# Sequence variants of a minibinder against phosphodiesterase subunit delta

The target is the probable cGMP 3',5'-cyclic phosphodiesterase subunit delta of Drosophila willistoni.

Target sequence: MGSDDLSAGDKIQKGFQINNMILRDADSGKIIWQENKDFSAPDVEHEARVPIKILDMRAVSREINFSTIESMENFRLDQKVLFKGRIMEEWFFEMGFVGANTTNTWQSTIEAAPESQMMPAKVLNGNVTIQTSFYDNETLITKSVVRLYYI

Starting binder sequence: SKEEAYEKLREFWIRTAEKFSKLLGEEEGKRFLEKFKKNFEETFENGETLRALLEADDIEEEFKRIYQKIVEDVVDQ

This is the structural model for those sequences.
């Protein structure tokens, strides 16, 4: 039972999933990577194998397709990019209101961080993790971790 | 001028290496930075390398390539 013990974040999390994610070169619009996988799931360290050329891009356009049962007043992400467990960059993205029982596509532009873009792929490969905290305002919905490999 | 561009890029990449050294922890970062700076100075005291850089079609991209090679060499040590 435990519904009385569920946090507001836990209730949102139970009805939330990422359906797919697409990365595009922000300048050309060409798809460079995509996966139909719930990268928000907290139980595993996800892996993403991205093309090496991403390290040479000025900016990446990210599309997240997600579904939610619960409404959210201000859906947002706090993303920490870690190299061997130390924070290299931290990014914040805000979508705002999300209606209950909806499926949405959220586009964000991610500009290259000087430090992460300027290291060789050999140094970065397997040593970079992206830790994402999903929020509705200040309520934590879930945390996920994705480890990057450059191919 | 190309020489002014070189000096700005030199400062930029040294600062970038300093930021990276902090990600390696105190002792490893210090060793990395000492080796990086030595290799970096030696690379550009070679007149052939500097001349090729100043004559490159895209001096920024060529400098980045040289920087990344130095980092690879130092971290492989």
């Amino acid at each position: 039972m435990g519904s009385d013990d569920l946090s507001a974040g836990d209730k949102i999390q139970k009805g939330f999933q990422i359906n797919n994610m697409i990365l595009r070169d922000a300048d050309s619009g060409k798809i460079i990577w995509q996966e139909n996988k719930d990268f928000s799931a907290p139980d595993v360290e996800h892996e993403a194998r991205v093309p090496i050329k991403i390290l040479d891009m000025r900016a990446v356009s990210r599309e997240i397709n997600f579904s939610t049962i619960e409404s959210m007043e201000n859906f947002r992400l706090d993303q920490k990019v870690l190299f061997k467990g130390r924070i290299m960059e931290e990014w914040f993205f805000e979508m705002g209101f999300v209606g209950a029982n909806t499926t949405n596509t959220w586009q964000s532009t991610i500009e290259a961080a000087p430090e992460s873009q300027m290291m060789p792929a050999k140094v970065l490969n397997g040593n970079v993790t992206i830790q994402t905290s999903f929020y509705d305002n200040e309520t934590l919905i879930t945390k996920s971790v994705v480890r990057l490999y450059y191919i | 001028s190309k020489e002014e561009a070189y000096e700005k890029l030199r400062e930029f990449w040294i600062r970038t290496a300093e930021k990276f050294s902090k990600l390696l922890g105190e002792e490893e970062g210090k060793r990395f930075l000492e080796k990086f700076k030595k290799n970096f100075e030696e690379t550009f005291e070679n007149g052939e390398t500097l001349r090729a850089l100043l004559e490159a079609d895209d001096i920024e991209e060529e400098f980045k390539r040289i920087y990344q090679k130095i980092v690879e060499d130092v971290v492989d040590q």

All structures and binding outcomes here are computational estimates, and none has been measured.

## Mutant 1: L23E+Q68W+V71F

The predicted binding change for L23E+Q68W+V71F is a large decrease. Binder Leu23 originally lies against target Phe83, Arg86 and Met88, while binder Gln68 and Val71 cover target Pro120. The mutant cannot be placed reliably, perhaps because a charge enters a largely nonpolar patch and two rings crowd the proline. The starting design stays.

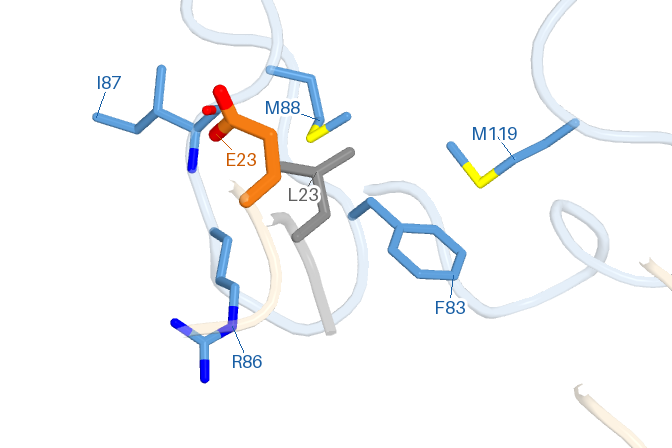
L23E is shown with target Phe83, Arg86 and Met88 (old side chain gray, new orange, target residues blue). Each close-up shows one of several predicted models, with close polar atoms joined by dashes; the text follows the consensus of the predictions, so the two can differ.

## Mutant 2: K64S+E72W+V75I

If the binder takes on K64S+E72W+V75I, its predicted engagement with the target is severely impaired. The replacements remove binder Lys64, which pairs with target Asp56, and binder Glu72, which rests on target Pro120. No dependable complex emerges to show which matters, and the mutant is dropped.

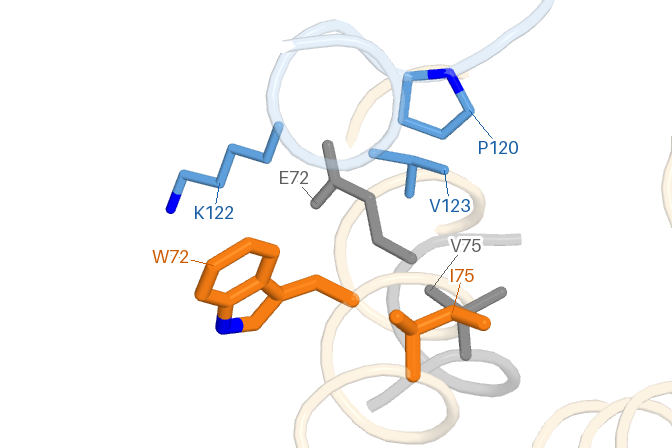
E72W+V75I is shown with target Pro120, Lys122 and Val123.

## Mutant 3: F12V+G25E+V71I

If F12V+G25E+V71I is made, the binder is expected to bind about equally well. Its smaller Val12 only grazes target Met118, while its Ile71 still covers target Pro120. New backbone hydrogen bonds to target Arg86 may offset the lost packing. The starting design is retained.

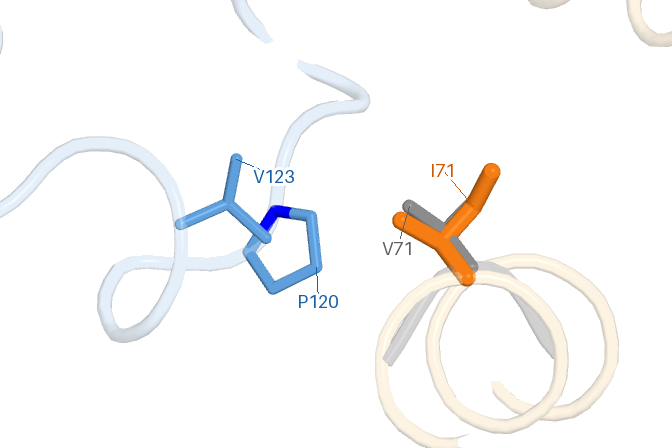
V71I appears beside target Pro120 and Val123.

## Mutant 4: V75W+D76E

For V75W+D76E, the computed change in binding is an increase. On binder helix 4, Val75 hardly reaches target Val123, whereas Trp75 packs against both it and target Phe83. Binder Glu76 keeps the salt bridge to target Lys122, so the broad indole ring is the likelier contributor. This becomes the best design so far.

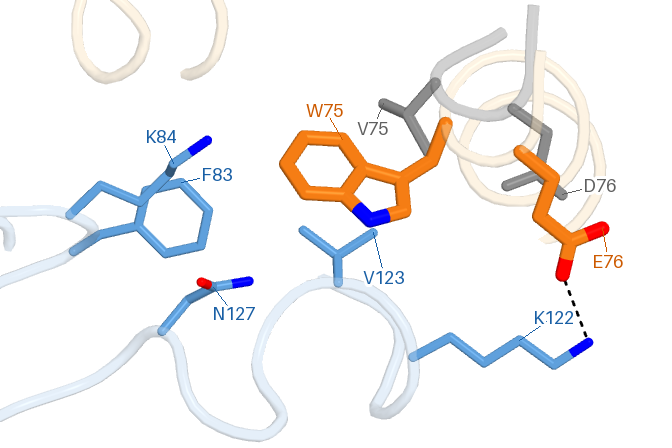
V75W+D76E is shown with target Phe83, Lys122 and Val123.

## Mutant 5: F20Y+L23W+L24F

With F20Y+L23W+L24F, modelled engagement is impaired relative to the best design so far. On binder helix 1, positions 20 and 23 both lose target Phe83, although Phe24 still meets it. Binder Tyr20 hydrogen-bonds to the backbone of target Glu115 and Ser116, possibly a poor trade for nonpolar packing. None is kept.

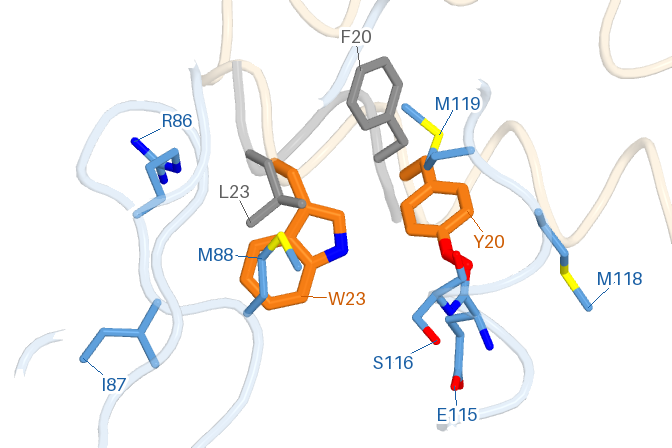
F20Y+L23W is drawn with target Arg86, Met88, Glu115 and Ser116.

## Mutant 6: G25E+G47S+W75I

If G25E+G47S+W75I is made, the binder is predicted to bind worse. Its Ile75 keeps target Val123 but loses target Phe83, and the two loop positions contribute little contact before or after. The shorter side chain at 75 plausibly explains the decline, so Trp75 stays.

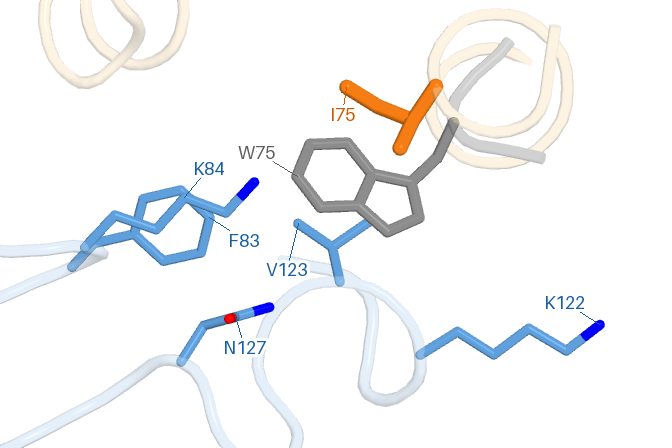
W75I is shown with target Phe83, Lys84 and Val123.

## Mutant 7: S1G+R31K+I59Y

The predicted binding change for S1G+R31K+I59Y is essentially none. These binder positions make no lasting contact with the target in either form, which fits the outcome. The replacements are not carried forward.

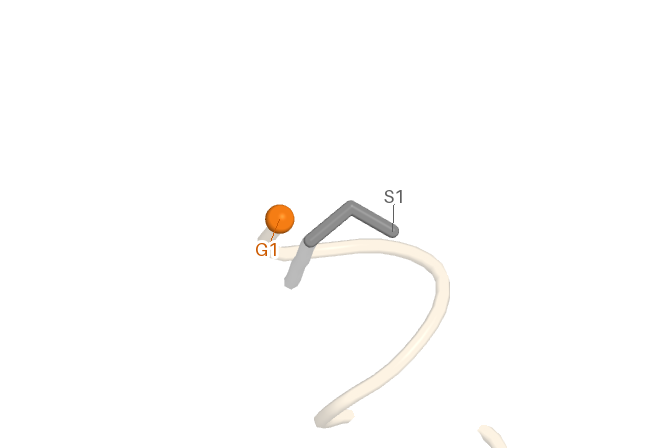
S1G is shown with no target residue close enough to draw.

## Mutant 8: E72M+W75Y

If the binder takes on E72M+W75Y, its engagement is expected to be impaired. Binder Met72 loses target Pro120, and binder Tyr75 exchanges packing against target Phe83 for a hydrogen bond to target Lys84. An aromatic ring may be insufficient when it leaves the nonpolar surface. Both replacements are discarded.

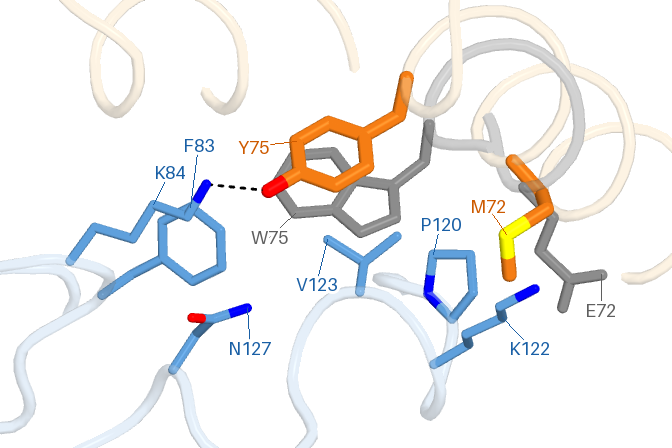
E72M+W75Y appears with target Phe83, Lys84, Pro120 and Val123.

## Mutant 9: L24M+G25D

With L24M+G25D, the binder is predicted to bind about equally well. Its position 24 gives up target Phe83, while its Asp25 gains a salt bridge with target Arg86. The bridge to target Lys122 disappears, and gains and losses may cancel. The best design so far stands.

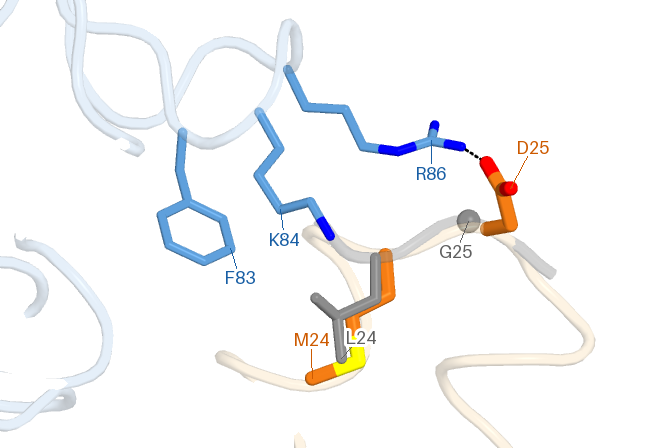
L24M+G25D is shown with target Phe83, Lys84 and Arg86.

## Mutant 10: V71W+W75T+E76H

For V71W+W75T+E76H, the computed change in binding is a large decrease. No reliable bound arrangement is found. Binder Trp71 may crowd target Pro120, binder Thr75 is probably too short to span target Phe83 and Val123, and binder His76 offers target Lys122 no negative charge. The mutant is dropped.

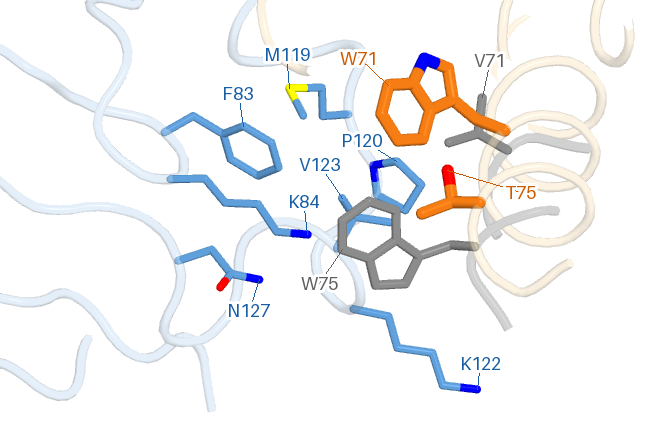
V71W+W75T is drawn with target Phe83, Pro120 and Val123.

## Mutant 11: K19N+W75F

If the binder takes on K19N+W75F, its modelled engagement is roughly preserved. Binder Phe75 reaches target Phe83 and Val123 as tryptophan does, suggesting that either hydrophobic ring serves. Binder Asn19 merely brushes target Glu115. Neither replacement is adopted.

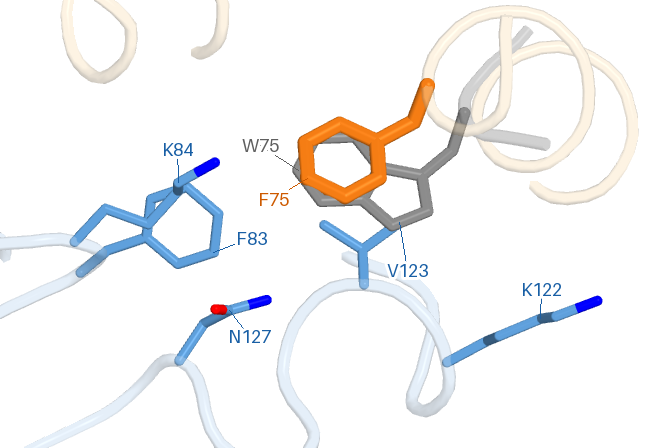
W75F is shown with target Phe83, Lys84 and Val123.

## Mutant 12: Q68S+W75M

If Q68S+W75M is made, the binder is expected to bind worse. Its Ser68 still meets target Pro120 but loses the glutamine's hydrogen bond to the backbone of target Gln117. Its flexible Met75 misses target Phe83 and only skims target Val123. Either loss could matter, and the pair is set aside.

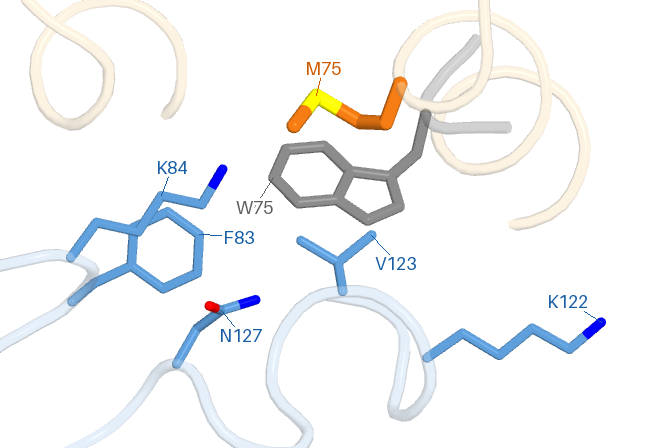
W75M appears with target Phe83, Lys84 and Val123.

## Mutant 13: A17I+Y67F+E72I

The predicted binding change for A17I+Y67F+E72I is an increase. Binder Ile17 reaches target Met119, which alanine does not, and the binder's ring at 67 shifts there from target Met118. Binder Ile72 lies against target Pro120. Added hydrophobicity probably suits this nonpolar stretch, though no replacement is isolated. This is now the best design so far.

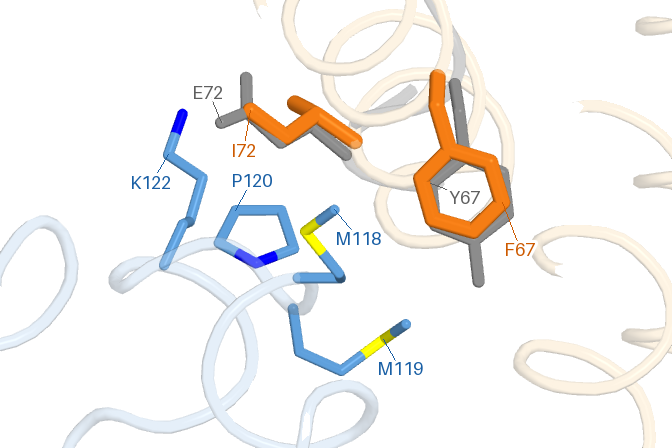
Y67F+E72I is shown with target Met118, Met119, Pro120 and Lys122.

## Mutant 14: E34K+N39R+V74I

With E34K+N39R+V74I, computed engagement is about the same. None of these binder positions holds a stable target contact. Elsewhere, binder Arg15 pairs with target Glu115 while some methionine packing is lost. The replacements are not kept.

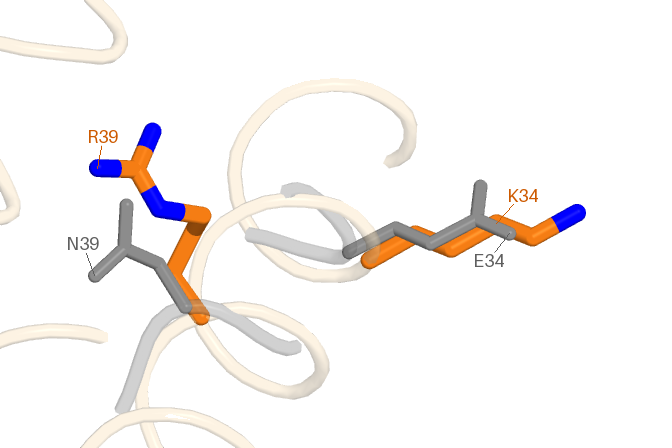
E34K+N39R is shown with no target residue within drawing range.

## Mutant 15: V71M+W75Q+E76W

If V71M+W75Q+E76W is made, the binder is predicted to bind worse. Its Met71 retains target Pro120, but its Gln75 loses target Lys84, and its Trp76 cannot form the salt bridge with target Lys122. Removing the ring at 75 and the neighboring charge likely costs the most. The mutant is discarded.

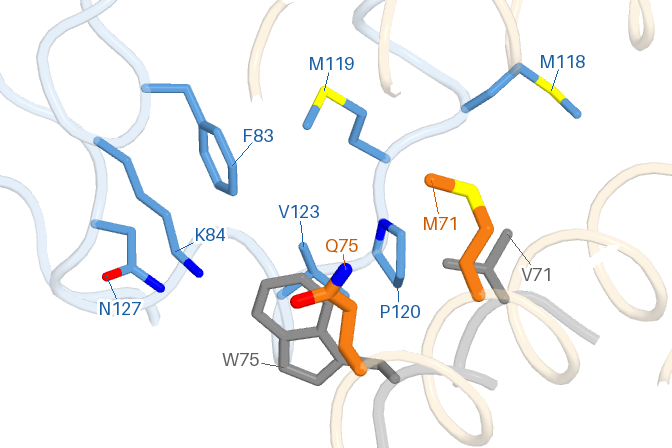
V71M+W75Q is drawn with target Lys84, Pro120 and Val123.

## Mutant 16: E11K+E34K+V74I

For E11K+E34K+V74I, no appreciable binding change is computed. All three binder positions lack consistent target contacts, which may explain why two charge reversals are tolerated. The best design so far is unchanged.

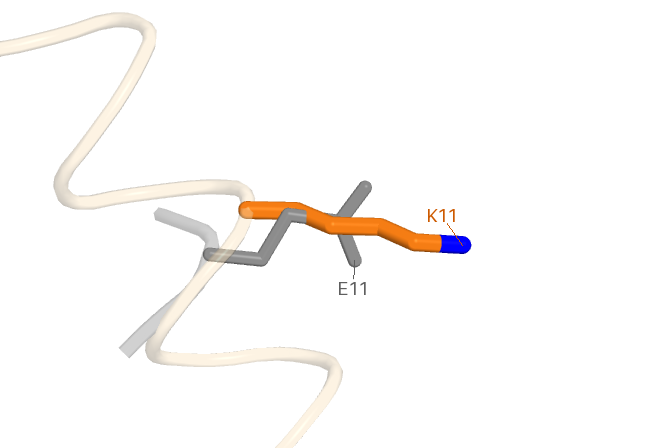
E11K appears with no target residue near enough to draw.

## Mutant 17: E11K+N39R+D57E

If the binder takes on E11K+N39R+D57E, its engagement is expected to be largely preserved. Neither the old nor the new side chains engage the target steadily, consistent with a neutral result. This mutant is also set aside.

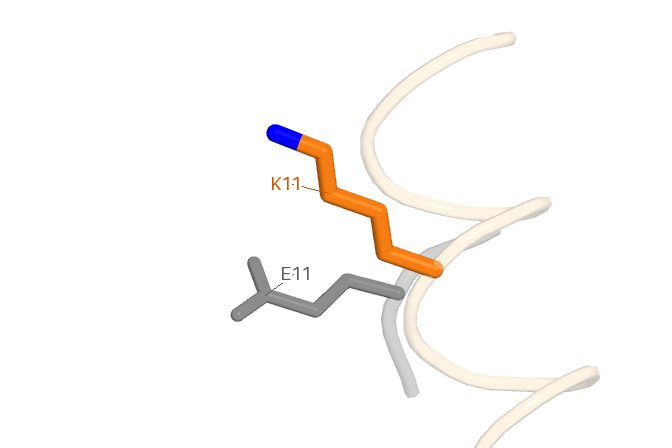
E11K is shown without any nearby target residue.

## Mutant 18: E11K+W13A+E55G

If E11K+W13A+E55G is made, the binder is predicted to bind better. Binder Trp13 lies against target Met118, whereas none of the new residues contacts the target consistently, so their own contacts do not explain the gain. Removing the indole may let the helices resettle: binder Phe67 moves onto target Met118, and binder Lys64 hydrogen-bonds to the backbone of target Gln117. E11K also occurs in two neutral mutants, but W13A and E55G are never separated. All three are kept.

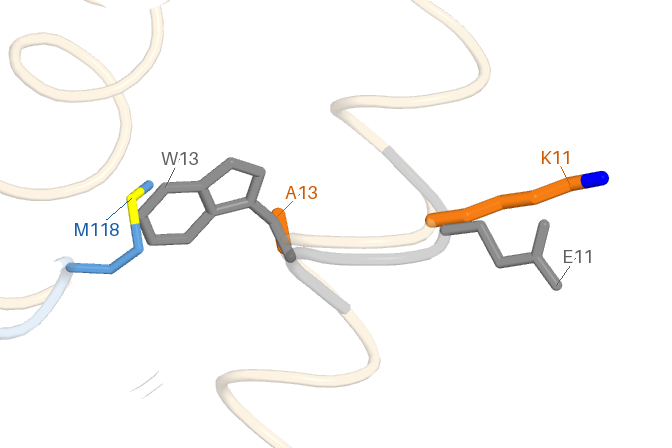
E11K+W13A is shown with target Met118.

## The resulting design

Mutant 18 is the best overall and is predicted to bind far better than the start. It carries E11K+W13A+A17I+E55G+Y67F+E72I+V75W+D76E.

Final binder sequence: SKEEAYEKLRKFAIRTIEKFSKLLGEEEGKRFLEKFKKNFEETFENGETLRALLGADDIEEEFKRIFQKIVIDVWEQ

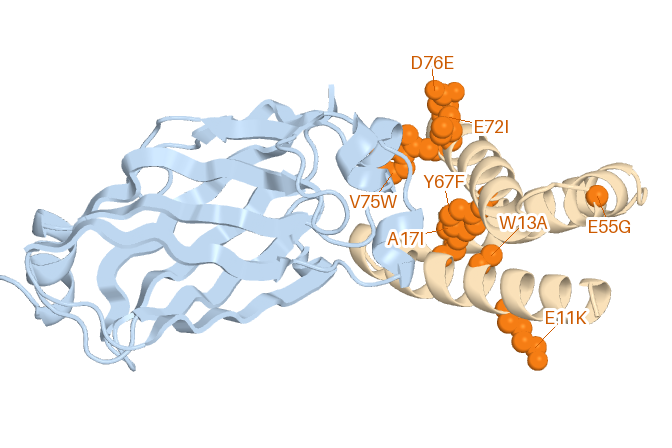
The final complex shows the target in pale blue and the binder in pale orange, with side chains that differ from the start as orange spheres.

## What this target wants from a binder

The predictions favor a largely hydrophobic face built from binder helices 1 and 4. Binder Phe20, Leu23 and Trp75 gather around target Phe83, with phenylalanine an apparent alternative at 75. Binder Phe12, Thr16, Phe63 and Phe67 surround target Met118, while binder Gln68, Val71 and Ile72 cover target Pro120. Complementary charges complete the interface, as binder Arg15, Lys64 and Glu76 pair with target Glu115, Asp56 and Lys122, respectively.

The predictions disfavor binders with nonaromatic side chains or tyrosine at 75, aromatic bulk at 71, tyrosine at 20, glutamate or tryptophan at 23, or no acidic residue at 76. Each warning is inferred from combined replacements. Mutants altered only at positions without target contacts leave predicted binding about the same.